Scientist: The surface this minibinder covers on bacterial aspartyl-tRNA amidotransferase is mostly helical, with aromatic side chains among polar and charged ones.

The target is: MLQDQIDNDYKKAMLEKNQVKSSTVSFLRAQIKNVIIDKKTDKLPDVEVIAIIKKQVKQRQDSIEQFGKGGRTDLVEKEKAELNILLSYLPAEMLETDLKGIVEAAVKEAQATGVKDMGKVMKVLLPQVAGKADSKRVSDLVKEILSRM

The two-helix binder starts as: SKEEIEAVLNALERILRQLGARYEVVNIAYREYGDIDDLKELFAIQEERDYYLEEFIKYRRLLEEVERQ

Structure prediction before any mutation:
Amino acid sequence: MLQDQIDNDYKKAMLEKNQVKSSTVSFLRAQIKNVIIDKKTDKLPDVEVIAIIKKQVKQRQDSIEQFGKGGRTDLVEKEKAELNILLSYLPAEMLETDLKGIVEAAVKEAQATGVKDMGKVMKVLLPQVAGKADSKRVSDLVKEILSRM
Amino acid sequence: SKEEIEAVLNALERILRQLGARYEVVNIAYREYGDIDDLKELFAIQEERDYYLEEFIKYRRLLEEVERQ
Repeated sequence: MLQDQIDNDYKKAMLEKNQVKSSTVSFLRAQIKNVIIDKKTDKLPDVEVIAIIKKQVKQRQDSIEQFGKGGRTDLVEKEKAELNILLSYLPAEMLETDLKGIVEAAVKEAQATGVKDMGKVMKVLLPQVAGKADSKRVSDLVKEILSRM
Repeated sequence: SKEEIEAVLNALERILRQLGARYEVVNIAYREYGDIDDLKELFAIQEERDYYLEEFIKYRRLLEEVERQ
């Protein structure tokens, strides 16, 4: 169970006094507890834990962009370290259906109407898929979806 | 620039909001079960919140200076 692994990693990080890991895993544990309280359940299946992790990945990516825009490279590096810890819990590549959904949302957000808009779509999409999906696979899927429009 | 300061403020506000929500969840668990690890977590969250609040105040002042120009 991924939730059990996360709980064990938190206790291990606290014992090792690894503050970056314990802080990052603590954010994740708090989000899991919040969902457990709402659903009145004891544990979450791995698919729901992965969804929580993906949300936290997105939030770290947003912070990296914003701190970078403001020249705060110290905070960028802190957020990147936390991002890498979160990514270690995810599969190396997304399932095809998950990636397709993300690409379709990016096409809508970019207001793309055809293959000529591929650059606009990739600009929206890349922060969301960086480190989680093969870039050729991403670009091929974007081109496929845009060509059907 | 104003846009750069606003970007940092947006990130700081999001982090502060998440720390507040995290504090509440851990506090409820600590009050119910009394686990010492949850108490240590509450102290760690507060230290982190203090750091980001100081940064937020600093950038709020920077934004006010820029808007005066």

Colleague: Every structure and binding outcome we discuss is computed, and none is measured.

Scientist: In the binder's first helix, Leu19 has no steady contact, while Val25 rests against target Ala30, Lys33 and Asn34. Is L19K+V25T a stronger or weaker binder than the start?

Colleague: Weaker, by prediction. Lys19 finds no lasting partner and Thr25 keeps only Ala30. Binder Arg22 loses Ala30, and binder Glu48 its salt bridge to target Lys78. Thinner packing may contribute.

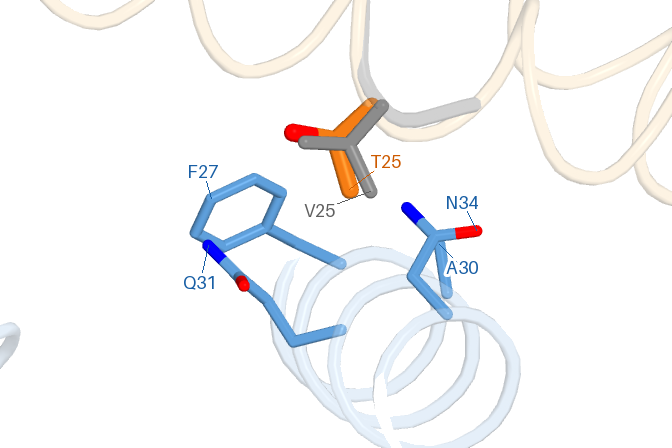
V25T near target Ala30 and Asn34, with the old binder overlaid on the new pose, the old side chain gray, the new orange and target residues blue. Throughout, dashed lines are the polar contacts of just the one model drawn; the text follows the consensus of the predictions, so the two can differ.

Scientist: Binder Ala7 lies against target Gln66 and Lys69. Does binding get worse or better with A7D?

Colleague: Worse, the prediction says, with no reliable bound arrangement. Despite the nearby lysine, aspartate may be too large or polar for this spot.

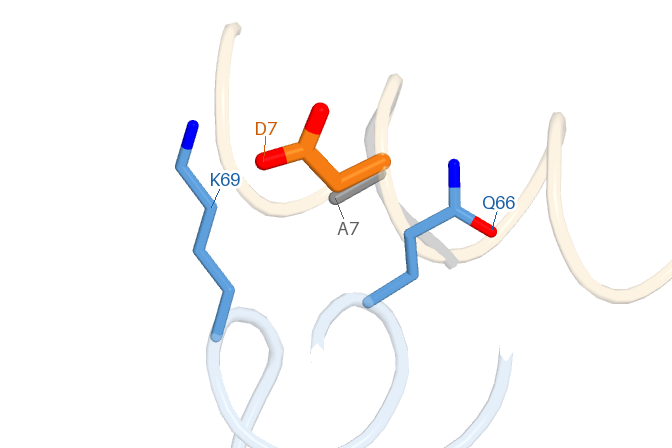
A7D on the earlier pose, beside target Gln66 and Lys69.

Scientist: Binder Val8 meets target Phe67 and Gly70, Asp37 grazes target Tyr10, and Glu3 and Leu19 lack steady contacts. How does E3Q+V8Y+L19Q+D37N affect the favourability of binding?

Colleague: It is predicted to go down, and the binder's placement becomes uncertain. Tyrosine may crowd valine's site, though no edit is isolated.

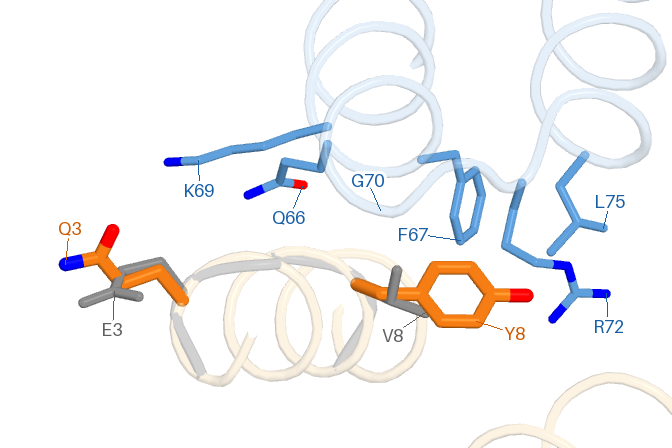
V8Y+E3Q on the earlier pose, near target Phe67, Lys69 and Gly70.

Scientist: What's the likely effect of V8W+L19H, replacing that same valine against target Phe67 and the unengaged leucine?

Colleague: A large predicted loss, without a dependable pose. This again suggests little room for a ring at position 8, although Leu19 changes in both variants and could matter too.

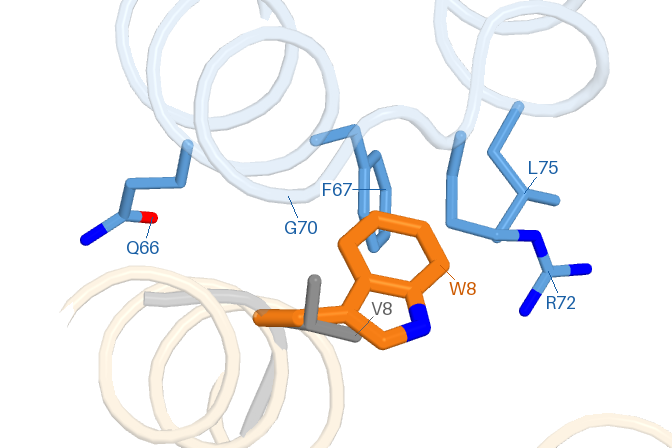
V8W on the earlier pose, near target Phe67 and Gly70.

Scientist: Binder Arg22 hydrogen-bonds to target Ser26 and touches Phe27 and Ala30; binder Glu3 has no steady partner. Would E3D+R22E make a poorer binder?

Colleague: No, a far better one by prediction, and it becomes the best design so far. Glu22 keeps those partners and adds a hydrogen bond to Phe27's backbone, while Asp3 only brushes target Lys69. An acid plausibly suits a target helix carrying Arg29 and Lys33.

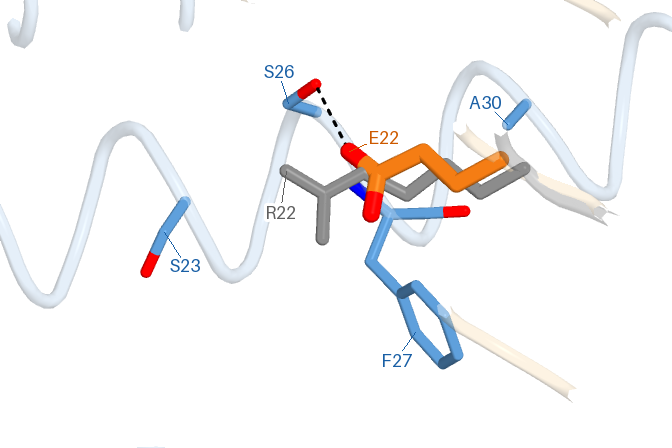
R22E beside target Ser26, Phe27 and Ala30.

Scientist: Binder Gln18 leans on target Phe27 and hydrogen-bonds to Gln59. Does Q18N leave affinity intact?

Colleague: Predicted affinity actually increases, so the edit is carried forward. Asn18 keeps both contacts, while binder Glu41 loses its hydrogen bond to target Ser26. The contacts don't explain the gain; perhaps a shorter amide costs less to hold still.

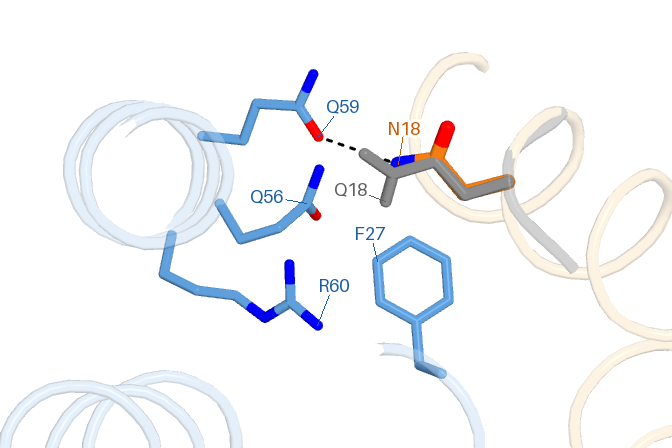
Q18N beside target Phe27 and Gln59.

Scientist: Binder Asp3 brushes target Lys69, and binder Ala21 has no regular contact. Is D3E+A21E stronger or weaker than the best design so far?

Colleague: Neither, it is modelled about on par and isn't kept. Glu3 has no steady partner and Glu21 only grazes target Gln31, so both seem peripheral.

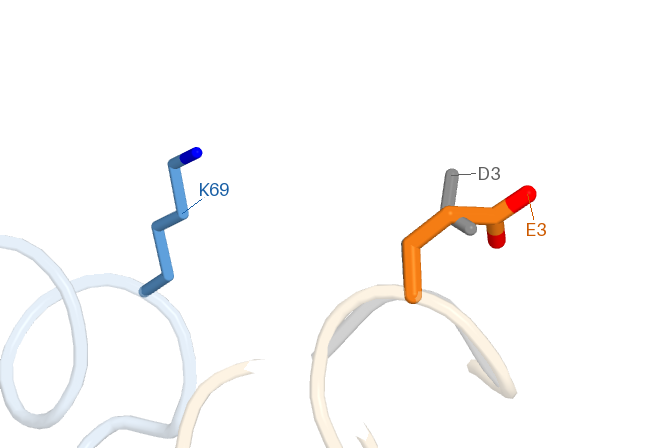
D3E near target Lys69.

Scientist: Does binding get worse or better with D3E alone, at that faint contact with target Lys69?

Colleague: Most likely neither, by prediction, so Asp3 stays. Glutamate brushes the lysine too. Since this reversal makes little difference, R22E probably supplies the earlier large gain.

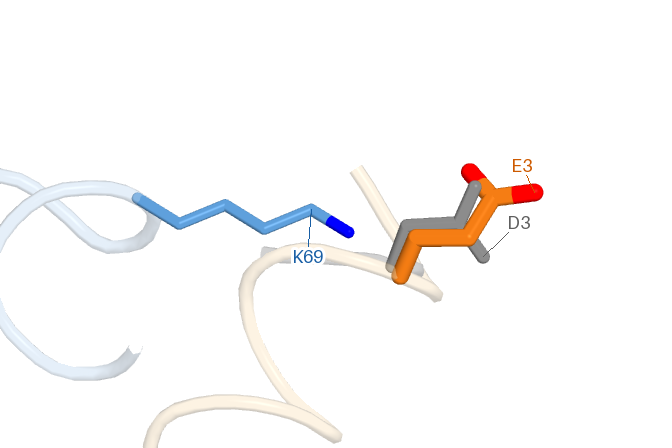
D3E alone, with target Lys69.

Scientist: In the binder's second helix, Tyr51 hydrogen-bonds to target Arg72. Paired with that same reversal, as D3E+Y51F, how is the favourability of binding affected?

Colleague: It is essentially unaffected in the prediction, and neither edit is kept. Phe51 settles against target Leu75, and binder Tyr52 against target Lys78. New packing may offset the lost bond.

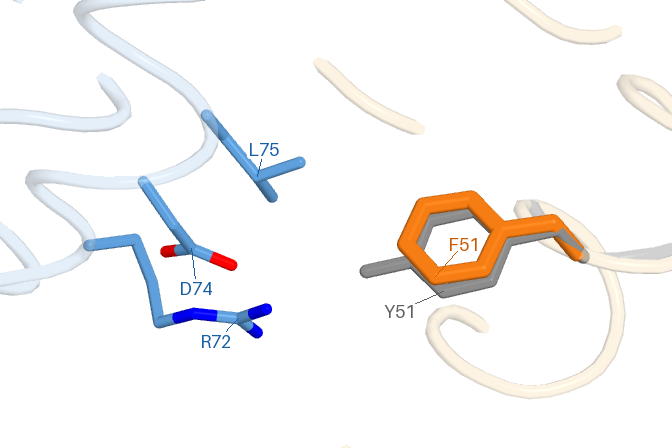
Y51F among target Arg72, Asp74 and Leu75.

Scientist: Binder Glu4, Ile15 and Lys40 touch target Lys69, Phe67 and Met14 respectively, and Glu22 bonds to target Ser26 and Phe27. What's the likely effect of E4Q+I15T+E22R+K40E?

Colleague: A predicted loss. Gln4 gains a hydrogen bond to Lys69's backbone, but Arg22 packs without hydrogen bonds, and Thr15 and Glu40 hardly reach the target. Losing Glu22 and loosening the packing could both contribute.

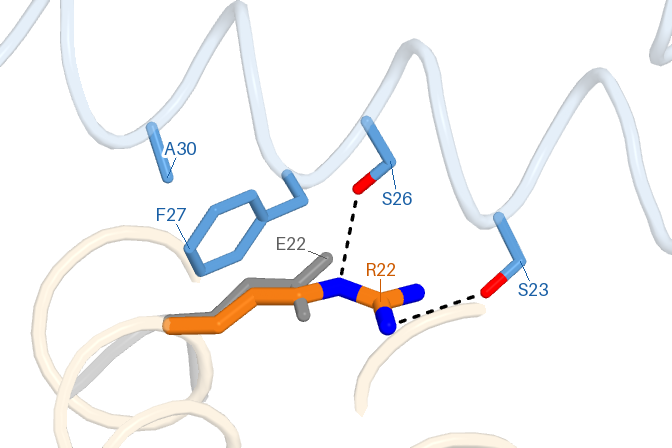
E22R beside target Ser23, Ser26 and Phe27.

Scientist: Suppose E4D+E22L replaces those same glutamates, by target Lys69 and Ser26. Would the binder become poorer?

Colleague: Yes, far poorer, as computed. Asp4 still meets Lys69, but Leu22 retains only packing against target Phe27. Binder Glu41 regains its Ser26 bond, while binder Val25 loses target Lys33 and Tyr51 its bond to target Arg72. The likeliest cause is that leucine cannot replace glutamate's polar contacts.

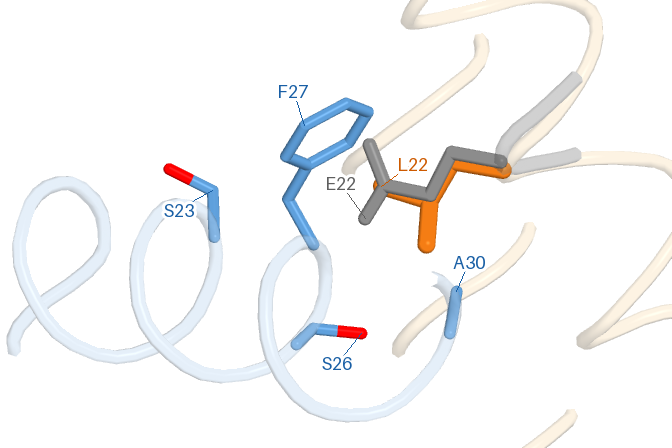
E22L beside target Ser26 and Phe27.

Scientist: Binder Lys58 sits near target Arg72, another positive charge. Does K58A leave affinity intact?

Colleague: Yes, predicted affinity is intact, and Lys58 stays. Alanine makes no lasting contact, and the repulsion it removes is presumably weak.

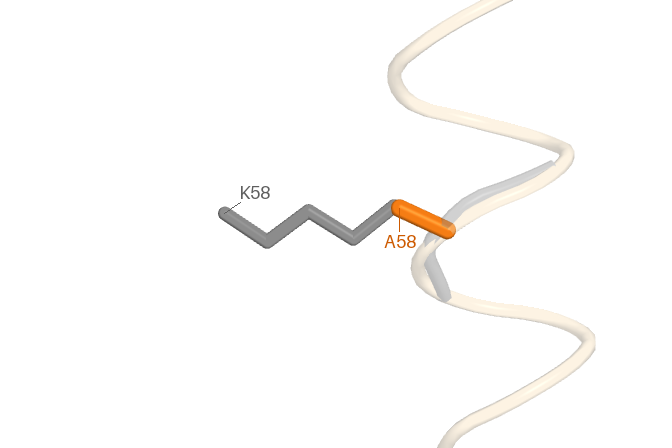
K58A, with no target residue close enough to draw.

Scientist: Binder Ala29 grazes target Lys33, while binder Ser1, Glu13 and Leu62 lack steady contacts. Is S1G+E13K+A29M+L62M stronger or weaker?

Colleague: Stronger, by prediction, making it the best design so far. Met29 lies against Lys33, and binder Glu32 gains a salt bridge to that lysine. Methionine may support lysine's hydrocarbon stem. The other edited residues remain unengaged, but could contribute indirectly.

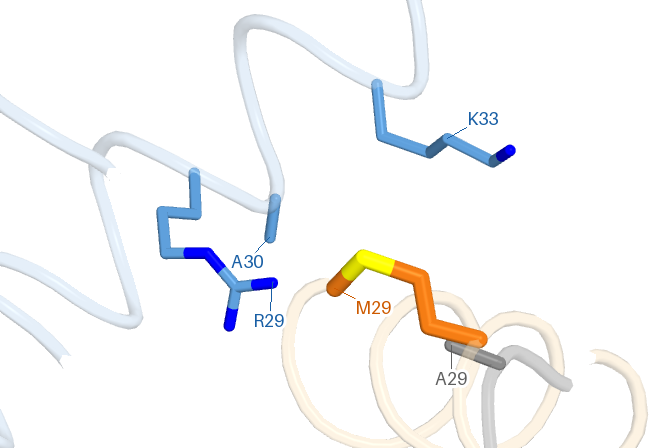
A29M near target Arg29, Ala30 and Lys33.

Scientist: Binder Ala7 touches target Gln66 and Lys69, Asn18 bonds to target Gln59, and Glu22 and Glu41 both meet target Ser26. Does binding get worse or better with A7V+N18L+E22Q+E41V?

Colleague: Worse is the expectation. Val7 keeps its partners and Val41 adds target Tyr10 and Met14, but Leu18 and Gln22 lose their hydrogen bonds, and some first-helix packing disappears. Gains along the second helix apparently cannot compensate.

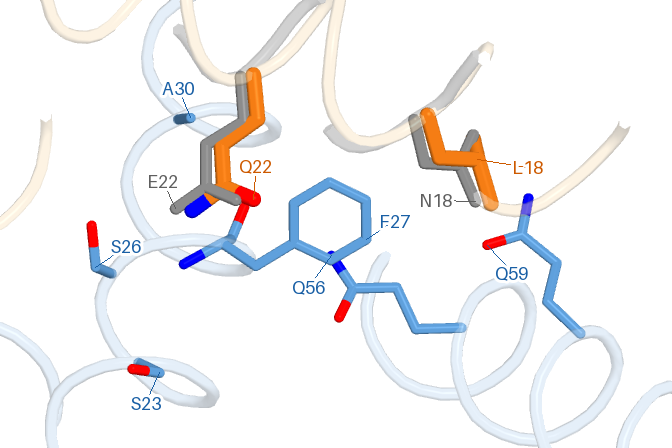
E22Q+N18L near target Ser26, Phe27 and Gln59.

Scientist: Binder Leu12 rests on target Phe67. How does L12W affect the favourability of binding?

Colleague: It goes down sharply in the prediction. Trp12 reaches target Leu75 as well as Phe67, but binder Ala11 loses target Ser63. The bulky ring may push the helix out of its seat.

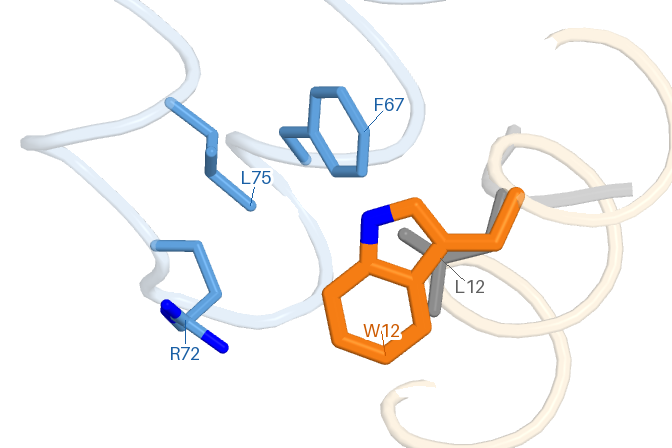
L12W among target Phe67, Arg72 and Leu75.

Scientist: Binder Glu32 pairs with target Lys33, and binder Tyr59 lies against and hydrogen-bonds to target Arg72. What's the likely effect of E32A+Y59G?

Colleague: A large predicted loss, with no trustworthy placement. Both edits remove interacting groups, and glycine may also destabilise the helix; their shares are unresolved.

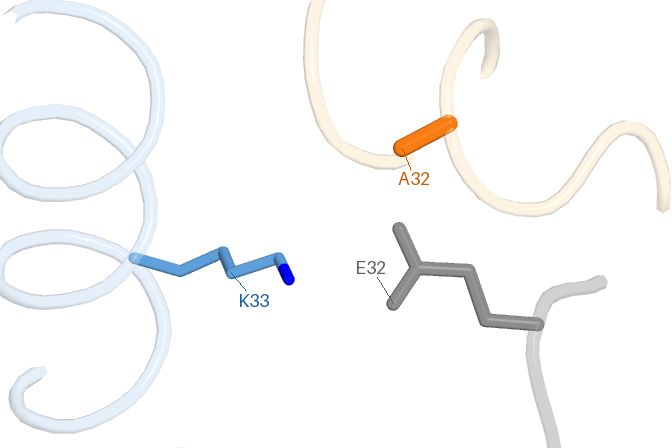
E32A on the earlier pose, beside target Lys33.

Scientist: Asp35, in the binder's loop, forms a salt bridge with target Lys11, and binder Asp3 brushes target Lys69. Would D3K+D35Y make a poorer binder?

Colleague: Yes, a poorer one, as modelled. Neither new residue holds a contact. Binder Asp37 also loses its bonds to target Tyr10 and Lys11, and binder Glu32 its bridge to target Lys33, suggesting that Asp35 helps organise this acidic stretch.

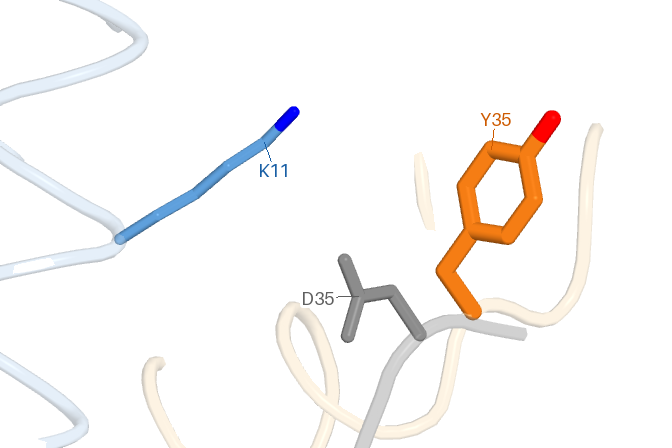
D35Y near target Lys11.

Scientist: Does L12K, replacing the leucine against target Phe67, leave affinity intact?

Colleague: No, predicted affinity drops steeply, and no convincing pose emerges. Burying a charge is probably costly here. Taken with tryptophan, this suggests that both size and nonpolar character matter.

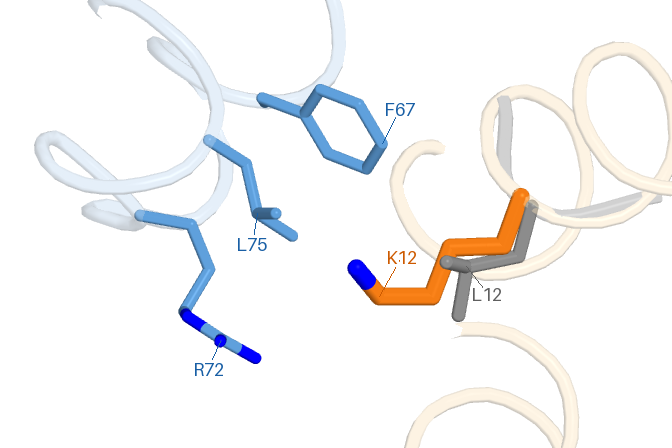
L12K on the earlier pose, near target Phe67, Arg72 and Leu75.

Scientist: Which design is best overall?

Colleague: The one carrying S1G+E3D+E13K+Q18N+R22E+A29M+L62M, predicted to bind far better than the start, with a confidently modelled interface.

Its sequence is: GKDEIEAVLNALKRILRNLGAEYEVVNIMYREYGDIDDLKELFAIQEERDYYLEEFIKYRRMLEEVERQ

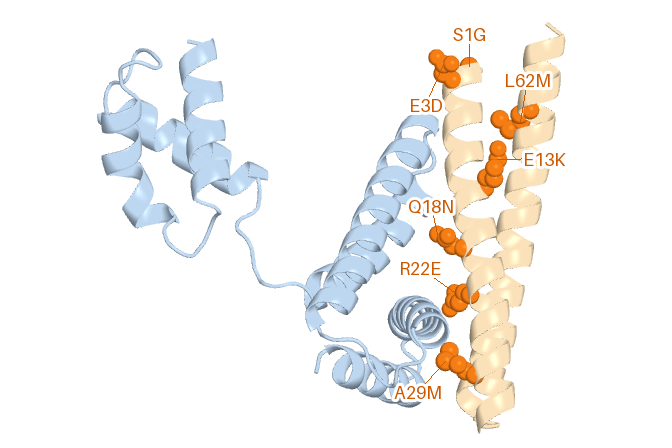
The final complex, with the target pale blue, the binder pale orange and side chains that differ from the start as orange spheres.

Scientist: What does this target want from a binder?

Colleague: The predictions favour small to medium nonpolar side chains around target Gln66 and Phe67, supplied by binder Ala7, Val8, Ala11, Leu12 and Ile15. Near target Ser26, Phe27 and Gln59 they favour hydrogen bonding, with a short amide at binder position 18 and glutamate at 22.

The target's positive charges are met by acids: binder Glu32, beside Met29, pairs with Lys33, binder Asp35 and Asp37 with Lys11, and binder Glu55, alongside Tyr59, with Arg72. Several of these roles rest on modelled contacts or combined edits only.

The predictions argue against added bulk or charge in the Phe67 patch, trading hydrogen bonds for nonpolar packing at binder positions 18 and 22, and stripping acids from around the binder's loop.